Mutating an antibody Fv against a DUF5018 domain-containing protein

The target was a DUF5018 domain-containing protein from Sphingobacteriaceae: MKKIILLLLVCATLTYSCNKDAEIYPATNSSLAKISSFRLVTETGQNAAANVTIDAEKGTITVKANTGISLGRLFPSATVSEGAIVEPALGTYTDFSKPVVYTVIAGNRQDKKTWTVKVN

The starting binder was an antibody Fv: VH: QVQLQQSGAELVKPGASVKLSCTPSGFNLIDAHLQWVKQRPEQGLEWIGRIDPRKGKTKYDPKFQGKATITADTSSNTAYLQLSSLTSEDTAVYYCASEGPPGLPEGIFGYWGQGTTVTVSS VL: DIEMTQSPSSLGVSVGEKVTMSCKSSQNLTDDSLDMNALAWYQQKPGQSPKLLIYWGKYRDSGVPDRFTGTGSGTDFTLTISSVKAEDLAVYYCQQAYSDLLTFGAGTKLELK

In silico complex, binder last:
Amino acid sequence: MKKIILLLLVCATLTYSCNKDAEIYPATNSSLAKISSFRLVTETGQNAAANVTIDAEKGTITVKANTGISLGRLFPSATVSEGAIVEPALGTYTDFSKPVVYTVIAGNRQDKKTWTVKVN
Amino acid sequence: QVQLQQSGAELVKPGASVKLSCTPSGFNLIDAHLQWVKQRPEQGLEWIGRIDPRKGKTKYDPKFQGKATITADTSSNTAYLQLSSLTSEDTAVYYCASEGPPGLPEGIFGYWGQGTTVTVSS
Amino acid sequence: DIEMTQSPSSLGVSVGEKVTMSCKSSQNLTDDSLDMNALAWYQQKPGQSPKLLIYWGKYRDSGVPDRFTGTGSGTDFTLTISSVKAEDLAVYYCQQAYSDLLTFGAGTKLELK
């Protein structure tokens, strides 16, 4: 198993939608499913966000976009709770002209939280 | 590509129980909520309840508490609706539905099964 | 319990007409943090399963024609079909997802004159 440590969640019949990103992260005992930071960049590498507000209780992220930014192909990145994974995966260009829903799955692979990102 | 396949029609007698099944394809049941909806002939849609298969947690509309039991078997990727103490009021089409793979919010019925007709007759 | 009231209960139309139908909730459906409404619209054609049209009050699901528009906020919502086609003959349901107890409206039946 090369660096696929990131894809193969051992023995639990945990299944991702069929990509090479099926590297499985080891389960832990953590129940935490938080997003603590969130960033959006454009195709040219510019920061797209003038302001980011994270409400961990509600699982919401509100982003105010910089003036003139097109929302149709932005690259998200985030800091999540240790051992947690995010679905769909971050790190791909995503259309934020509509709100985007992420599921953060805790290290224990039992607890999860839905996070909604809206860019204004 | 995403489908919810439901079990076949049921003809049952009053007082019996019935267990309906719903099997997603195109996503894993453990990654979404599975909802059940009742529709009596010529009537509207009634939400019965849902299961979060990852934790096995259920929520029911109070009208169906004691009537309906929702379960899931993640190893077979199948959810179930059991209806007990059947009466003529239970004659309906029963749908399973889900938000499906990540993308739609919880509580939104993005994908629907084909429906299972339950007929309760004496 | 959040009650969902749809009007009219049925509506006769000709192909090509603009149609509006109303959905009112007994409680405000706005999510304060996102300023979005937890309201969906479904289409059910005769003999078929319901199909999602609109979620969060205004966003079309994938593949839904742009003649379908959801508007409104708070407690008052409208579904508009800008130019009705014969294939649009169906019952339309609204549904709230604000509460843990999901509820549907009674439906608006769209039929040809």
């Amino acid at each position: 198993m090369k660096k696929i440590i990131l894809l193969l969640l051992v023995c639990a019949t945990l299944t991702y939608s069929c990509n090479k990103d099926a590297e499985i992260y080891p389960a832990t005992n953590s129940s935490l499913a938080k997003i603590s930071s969130f960033r959006l960049v454009t195709e040219t590498g510019q920061n797209a966000a003038a302001n980011v507000t994270i409400d961990a209780e509600k699982g919401t992220i509100t982003v105010k976009a910089n003036t003139g930014i097109s929302l149709g192909r932005l690259f998200p990145s985030a800091t999540v709770s240790e051992g947690a994974i995010v679905e769909p995966a971050l790190g791909t260009y995503t259309d934020f002209s509509k709100p985007v829903v992420y599921t953060v799955i805790a290290g224990n692979r039992q607890d999860k939280k839905t996070w909604t990102v809206k860019v204004n | 590509q995403v489908q919810l396949q439901q079990s076949g029609a049921e003809l049952v007698k009053p007082g019996a129980s019935v267990k309906l099944s719903c099997t997603p394809s195109g996503f894993n049941l453990i990654d979404a909520h599975l909802q059940w909806v009742k529709q009596r002939p010529e009537q509207g849609l009634e939400w019965i309840g849902r299961i979060d298969p990852r934790k096995g947690k259920t929520k029911y509309d109070p009208k169906f508490q004691g009537k309906a039991t929702i379960t899931a078997d993640t190893s077979s990727n199948t959810a179930y609706l059991q209806l007990s103490s059947l009466t003529s009021e239970d004659t309906a089409v029963y749908y399973c539905a889900s938000e499906g793979p990540p993308g739609l919010p919880e509580g939104i019925f993005g994908y629907w099964g084909q429906g299972t007709t339950v007929t309760v007759s004496s | 319990d959040i009650e969902m009231t749809q009007s009219p209960s049925s509506l006769g139309v000709s192909v090509g007409e603009k149609v509006t139908m109303s959905c009112k909730s007994s409680q405000n459906l706005t999510d304060d943090s996102l300023d979005m409404n937890a309201l969906a619209w479904y289409q059910q054609k005769p003999g078929q399963s319901p199909k999602l049209l609109i979620y969060w009050g205004k966003y079309r699901d994938s593949g839904v024609p742009d003649r379908f528009t959801g508007t409104g906020s708070g407690t008052d919502f409208t579904l508009t079909i800008s130019s009705v086609k014969a294939e649009d003959l169906a019952v339309y349901y609204c549904q709230q997802a604000y509460s843990d107890l999901l509820t549907f409206g009674a439906g608006t039946k769209l039929e040809l004159k």

Residues are numbered sequentially along each chain, not by an antibody scheme. Binder residues are marked VH or VL, and unmarked residues belong to the target.

The site spanned several strands and their neighboring loops. CDR-H2 met the target around Arg109 to Lys112, while CDR-H3 reached Glu87, Pro88 and Thr114. CDR-L1 lay over Thr60, Thr62, Thr116 and Lys118, and CDR-L2 covered Lys98, Pro99 and Val101. All structures and effects on binding were computed from predictions of the interface, not measured. Each trial started from the best design so far, called the working design.

Trial 1. VH K55S replaced a CDR-H2 lysine that formed a salt bridge with Asp111. The predicted effect on binding, judged against the starting design, was an improvement, and the mutation was kept. The serine only grazed Gln110. The salt bridge was evidently dispensable, although the contacts did not explain the gain.

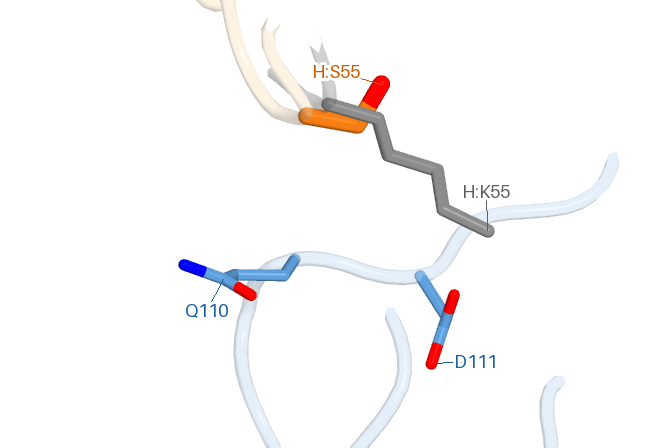
VH K55S near Gln110 and Asp111, with the old side chain gray, the new one orange and target residues blue. In every panel, a dashed line is a polar contact in that particular model; some don't hold up in repeat predictions, and the text doesn't count them.

Trial 2. VL S33D changed a CDR-L1 serine that lay against Thr60, hydrogen-bonded to it, and bonded through its backbone to Thr62. The variant's affinity was estimated to be close to that of the working design, which stayed unchanged. Aspartate kept the Thr60 contacts and formed a salt bridge with Lys58, but lost the Thr62 bond and pressed against the like-charged Asp55. These effects may have canceled.

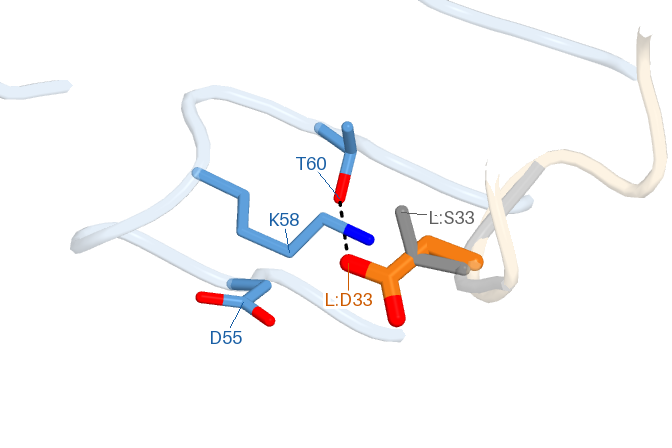
VL S33D with target residues Asp55, Lys58 and Thr60.

Trial 3. VH P102D, P105I and E106D were combined with VL Y59I. In CDR-H3, VH Pro102 had rested on Glu87 and Pro88, while VH Pro105 and VH Glu106 brushed Val101 and Thr114, respectively. In CDR-L2, VL Tyr59 had covered Lys98 and Pro99. Incorporating the set was predicted to reduce affinity sharply, and it was discarded. No reliable bound arrangement emerged. Losing the prolines may have loosened CDR-H3, and losing the tyrosine may have cost packing, but the effects could not be separated.

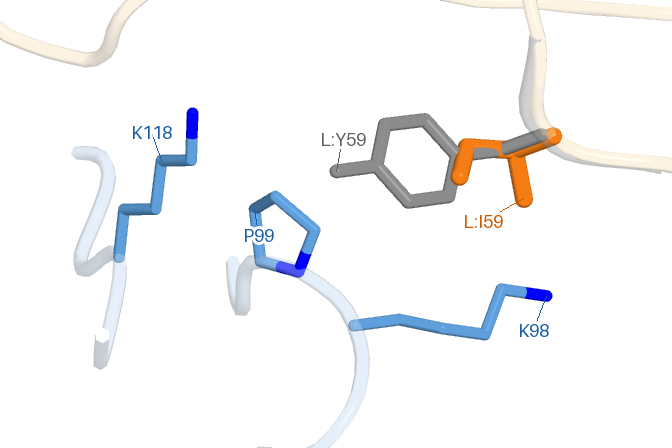
VL Y59I near Lys98, Pro99 and Lys118, with the variant overlaid on the working design's pose.

Trial 4. VH H33Y replaced a CDR-H1 histidine in marginal contact with Lys112. The computed affinity, set against the working design, came out even, and the mutation was not adopted. The tyrosine found no lasting partner on the target. Elsewhere, VH Glu106 settled against Thr114 while VL Leu34 lost its packing with Lys118, possibly an even trade.

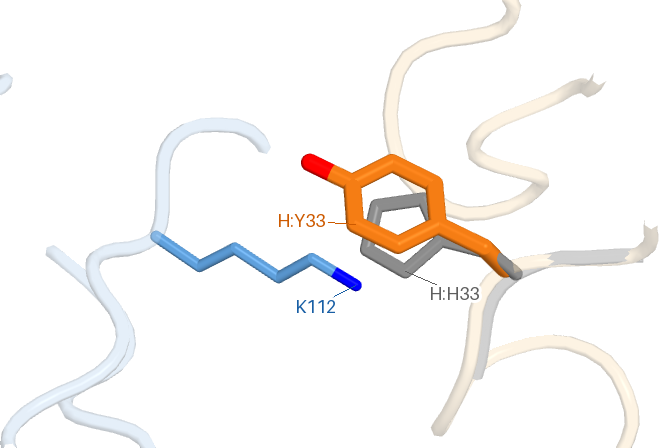
VH H33Y with target residue Lys112.

Trial 5. VH D31S and P102R were made together with VL L34S and Y59F. VH Asp31 in CDR-H1 had sat near the like-charged Glu87, VH Pro102 against Glu87 and Pro88, and VL Tyr59 against Lys98 and Pro99. VL Leu34 in CDR-L1 had nestled among Thr60, Thr116 and Lys118. Predicted binding was far worse than that of the working design, and the set was dropped. The variant could not be placed with confidence. Lost packing may have outweighed any relief of repulsion at Glu87, though no single mutation could be blamed.

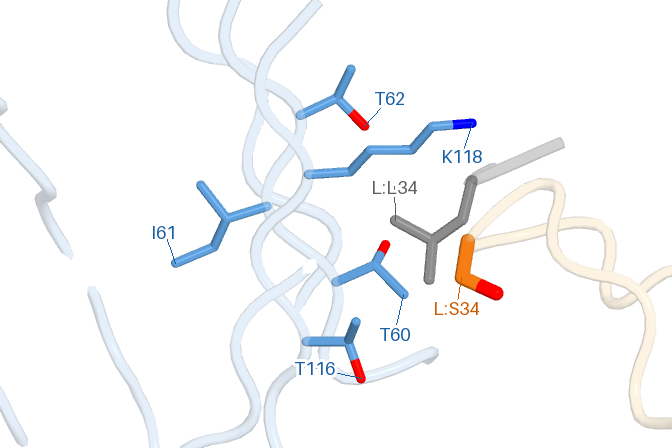
VL L34S near Thr60, Thr62, Thr116 and Lys118, with the variant overlaid on the working design's pose.

Trial 6. VH R54N shortened a CDR-H2 arginine that lay along Ile105, Arg109 and Gln110 and hydrogen-bonded to the Arg109 backbone. Modeling suggested that the binder lost much of its affinity, so the arginine stayed. Asparagine merely skimmed Arg109, Gln110 and Lys112. Although it can donate hydrogen bonds, it was probably too short to reach that backbone or to supply the same packing surface.

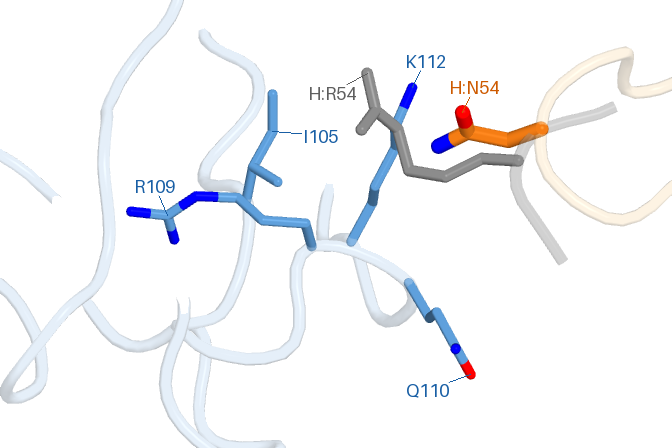
VH R54N with target residues Ile105, Arg109, Gln110 and Lys112.

Trial 7. VH E106L and G110A in CDR-H3 were combined with VL S33D and M36L in CDR-L1. VH Glu106 had brushed Thr114, and VH Gly110 had no stable target contact. VL Ser33 had bonded to Thr60 and Thr62, and VL Met36 had rested on Pro99 and Lys118. The predicted effect on binding was an improvement, and the variant became the working design. VH Leu106 packed against Thr114, whose methyl group plausibly suited a nonpolar neighbor. VL Leu36 kept the methionine's partners, and VH Ala110 stayed out of contact. VL Asp33 held the bonds to Thr60 and Thr62 and, though near Asp55, formed a salt bridge with Lys58, as VL Asp31 now did too. VH Pro102 drew away from Pro88. Since VL S33D alone had been neutral, the gain presumably needed at least one of the other mutations, but none was isolated.

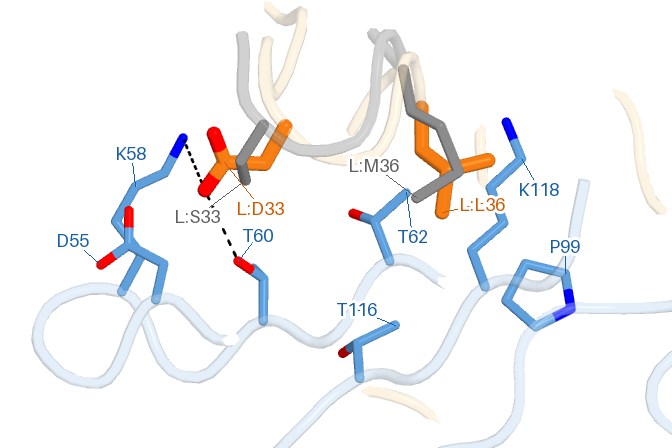
VL S33D and M36L with Asp55, Lys58, Thr60, Thr62, Pro99 and Lys118.

Trial 8. VH P53L changed a CDR-H2 proline that had no persistent contact with the target. The modeled affinity came out behind that of the working design, and the proline was retained. Leucine made no stable contact either. VL Asp33 gained contact with Asp55, while VL Trp56 lost its packing against Val101 and Thr116. The proline may have shaped its loop in a way that helped seat the whole Fv.

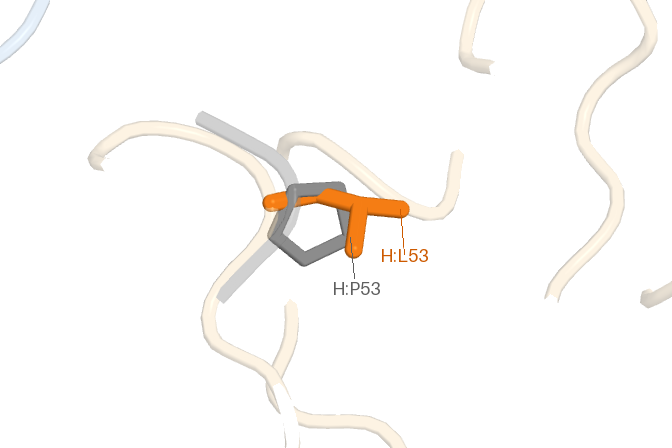
VH P53L, with no target residue near enough to show.

Trial 9. VH D52E, R54H and G103D were combined with VL Y59R. In CDR-H2, VH Asp52 had formed a salt bridge with Lys112, and VH Arg54 had engaged Ile105, Arg109 and Gln110. VH Gly103 in CDR-H3 had grazed Pro88 and Val101, and VL Tyr59 had covered Lys98 and Pro99. Incorporating these mutations was predicted to reduce affinity greatly, and none was kept. The modeled complex was too uncertain to interpret. Removing VH Arg54 was a plausible contributor, given trial 6, but any of the others could have added to the loss.

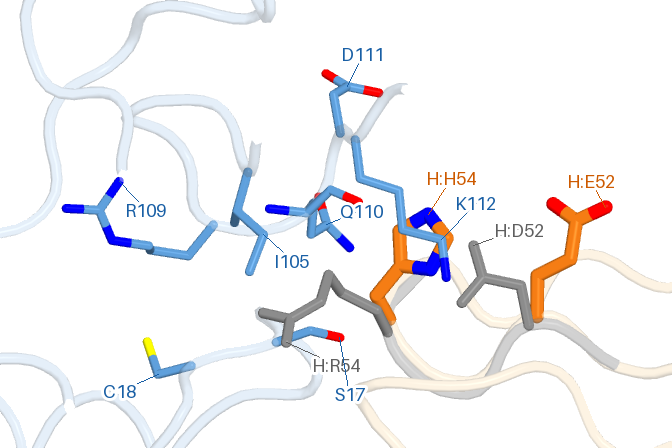
VH R54H and D52E near Ile105, Arg109, Gln110 and Lys112, with the variant overlaid on the working design's pose.

Trial 10. VL D32E lengthened a CDR-L1 aspartate that lightly touched Lys58. Predicted binding was on par with that of the working design, which was left as it was. Glutamate touched Lys58 just as lightly, so the same charge on a longer side chain apparently added nothing.

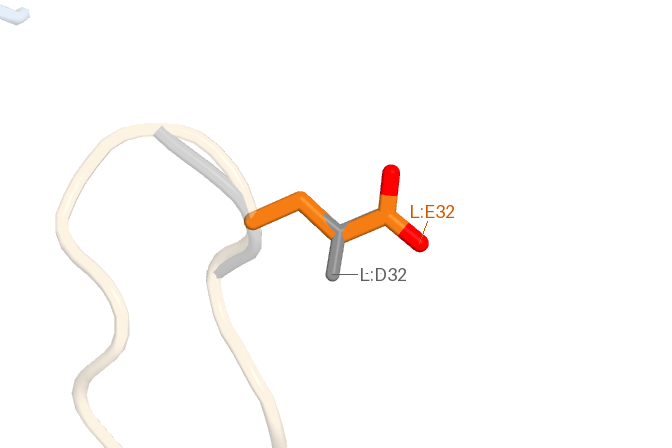
VL D32E, with no target residue close enough to be drawn.

Trial 11. VL L34R replaced the leucine that packed among Thr60, Thr116 and Lys118 and hydrogen-bonded through its backbone to Lys118. Modeling suggested that the binder lost affinity, and the mutation was rejected. Arginine made no lasting contact, and the Fv shifted on the target. VL Asp33 moved to pair with Lys118, and VL Asp32 took over the Lys58 salt bridge from VL Asp31. A long, positive side chain was probably ill suited to a packed position beside Lys118.

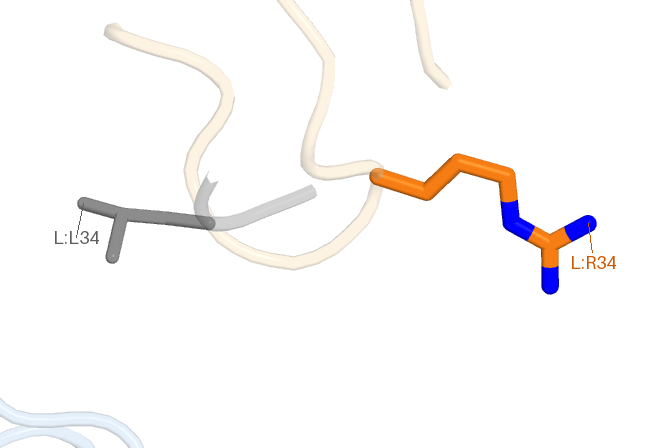
VL L34R, with the earlier binder overlaid on the new pose and no target residue near enough to show.

Trial 12. VL K58D reversed the charge of a CDR-L2 lysine that had no stable target contact. The predicted effect on binding, judged against the working design, was neutral, and the lysine was retained. Aspartate also stayed clear of the target, which probably explained why the charge mattered so little.

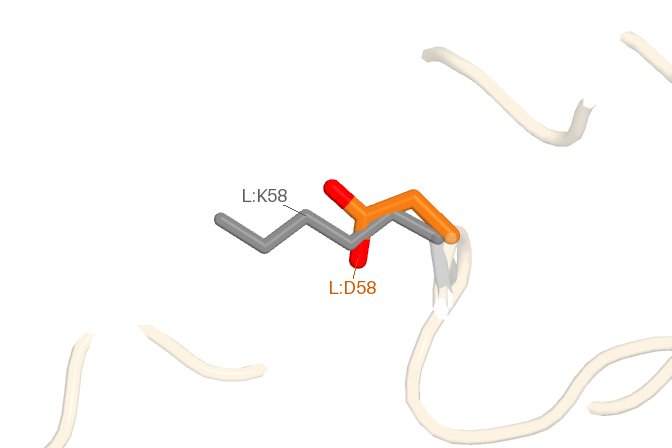
VL K58D, with no target residue within drawing range.

Trial 13. VH P102A replaced the CDR-H3 proline that rested on Glu87. The variant's affinity was estimated to be lower than that of the working design, and it was set aside. Alanine lost that contact, and VL Trp56 came away from Val101 and Thr116. A new backbone hydrogen bond between VH Gly103 and Val101 did not compensate, and VL Asp33 pressed against Asp55. The proline ring likely supplied both packing and loop shape.

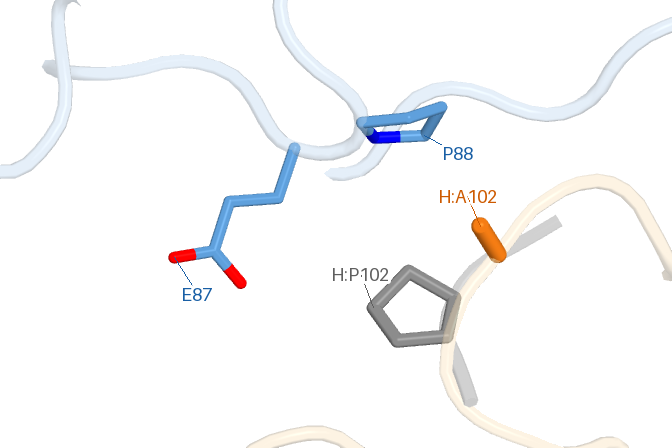
VH P102A with target residues Glu87 and Pro88.

Trial 14. VL Y59R, now made alone, replaced the tyrosine lying against Lys98 and Pro99. Incorporating it was predicted to reduce affinity severely, so the tyrosine stayed. No dependable placement of the Fv was found. Arginine presumably gave up the ring's packing against Pro99 while bringing a positive charge toward Lys98. This mutation could have been enough to cause the loss in trial 9.

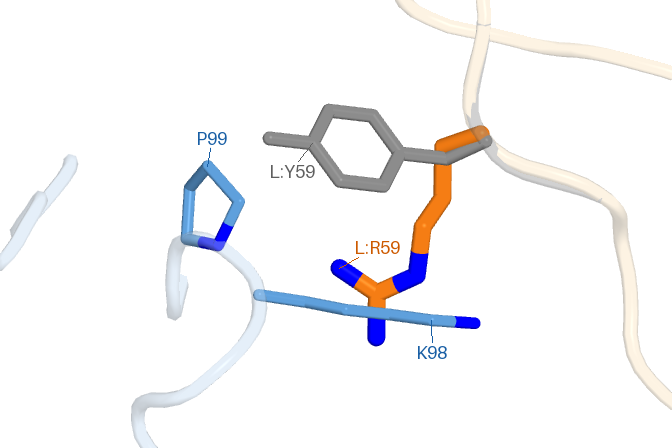
VL Y59R near Lys98 and Pro99, with the variant overlaid on the working design's pose.

Trial 15. VL D33W replaced the aspartate that sat near Asp55, paired with Lys58 and hydrogen-bonded to Thr60 and Thr62. The computed affinity came out behind that of the working design, and the aspartate was kept. Tryptophan only leaned on Lys58, with neither the salt bridge nor the hydrogen bonds. This polar spot appeared to suit a small side chain able to bond with Thr60, as both serine and aspartate did.

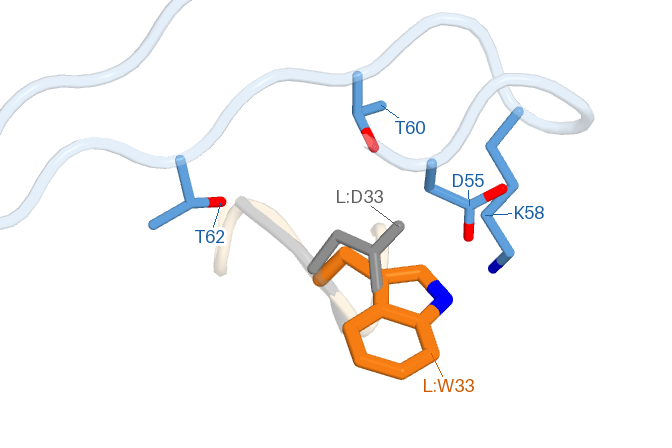
VL D33W with target residues Asp55, Lys58, Thr60 and Thr62.

The best design overall was that of trial 7, which was predicted to bind far better than the starting Fv. It carried VH K55S, E106L and G110A together with VL S33D and M36L, and its interface was modeled with confidence.

Its sequence was: VH: QVQLQQSGAELVKPGASVKLSCTPSGFNLIDAHLQWVKQRPEQGLEWIGRIDPRSGKTKYDPKFQGKATITADTSSNTAYLQLSSLTSEDTAVYYCASEGPPGLPLGIFAYWGQGTTVTVSS VL: DIEMTQSPSSLGVSVGEKVTMSCKSSQNLTDDDLDLNALAWYQQKPGQSPKLLIYWGKYRDSGVPDRFTGTGSGTDFTLTISSVKAEDLAVYYCQQAYSDLLTFGAGTKLELK

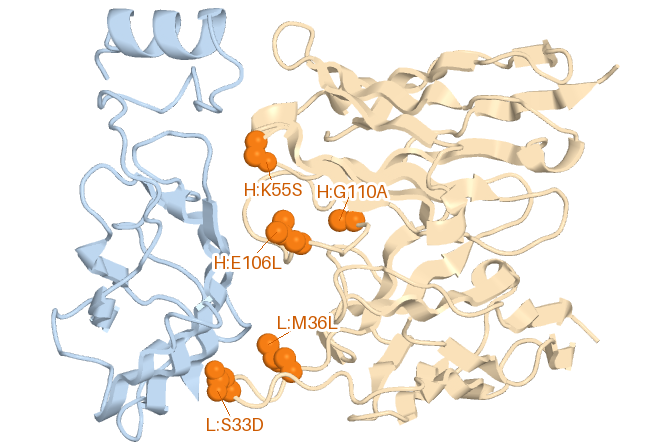
The whole final complex, with the target pale blue, the binder pale orange and the side chains that differ from the start as orange spheres.

Against this target, the predictions most strongly favored arginine at VH 54, long enough to lie along Ile105 and Gln110 and bond to the Arg109 backbone, and tyrosine at VL 59, with its ring against Lys98 and Pro99. They also favored a nonpolar leucine at VL 34 among Thr60, Thr116 and Lys118, a small hydrogen-bonding residue at VL 33, serine over lysine at VH 55, and prolines at VH 53 and VH 102.

The best model also had leucines at VH 106 and VL 36 packing against Thr114 and Pro99, respectively, VL Trp56 across Pro99, Val101 and Thr116, and VH Asp52 and VL Asp31 paired with Lys112 and Lys58, although none of these positions was tested alone. The predictions argued against placing arginine at VL 34 or VL 59 beside the target's lysines, shortening VH Arg54, putting a bulky aromatic at VL 33, and replacing VH Pro53 or VH Pro102.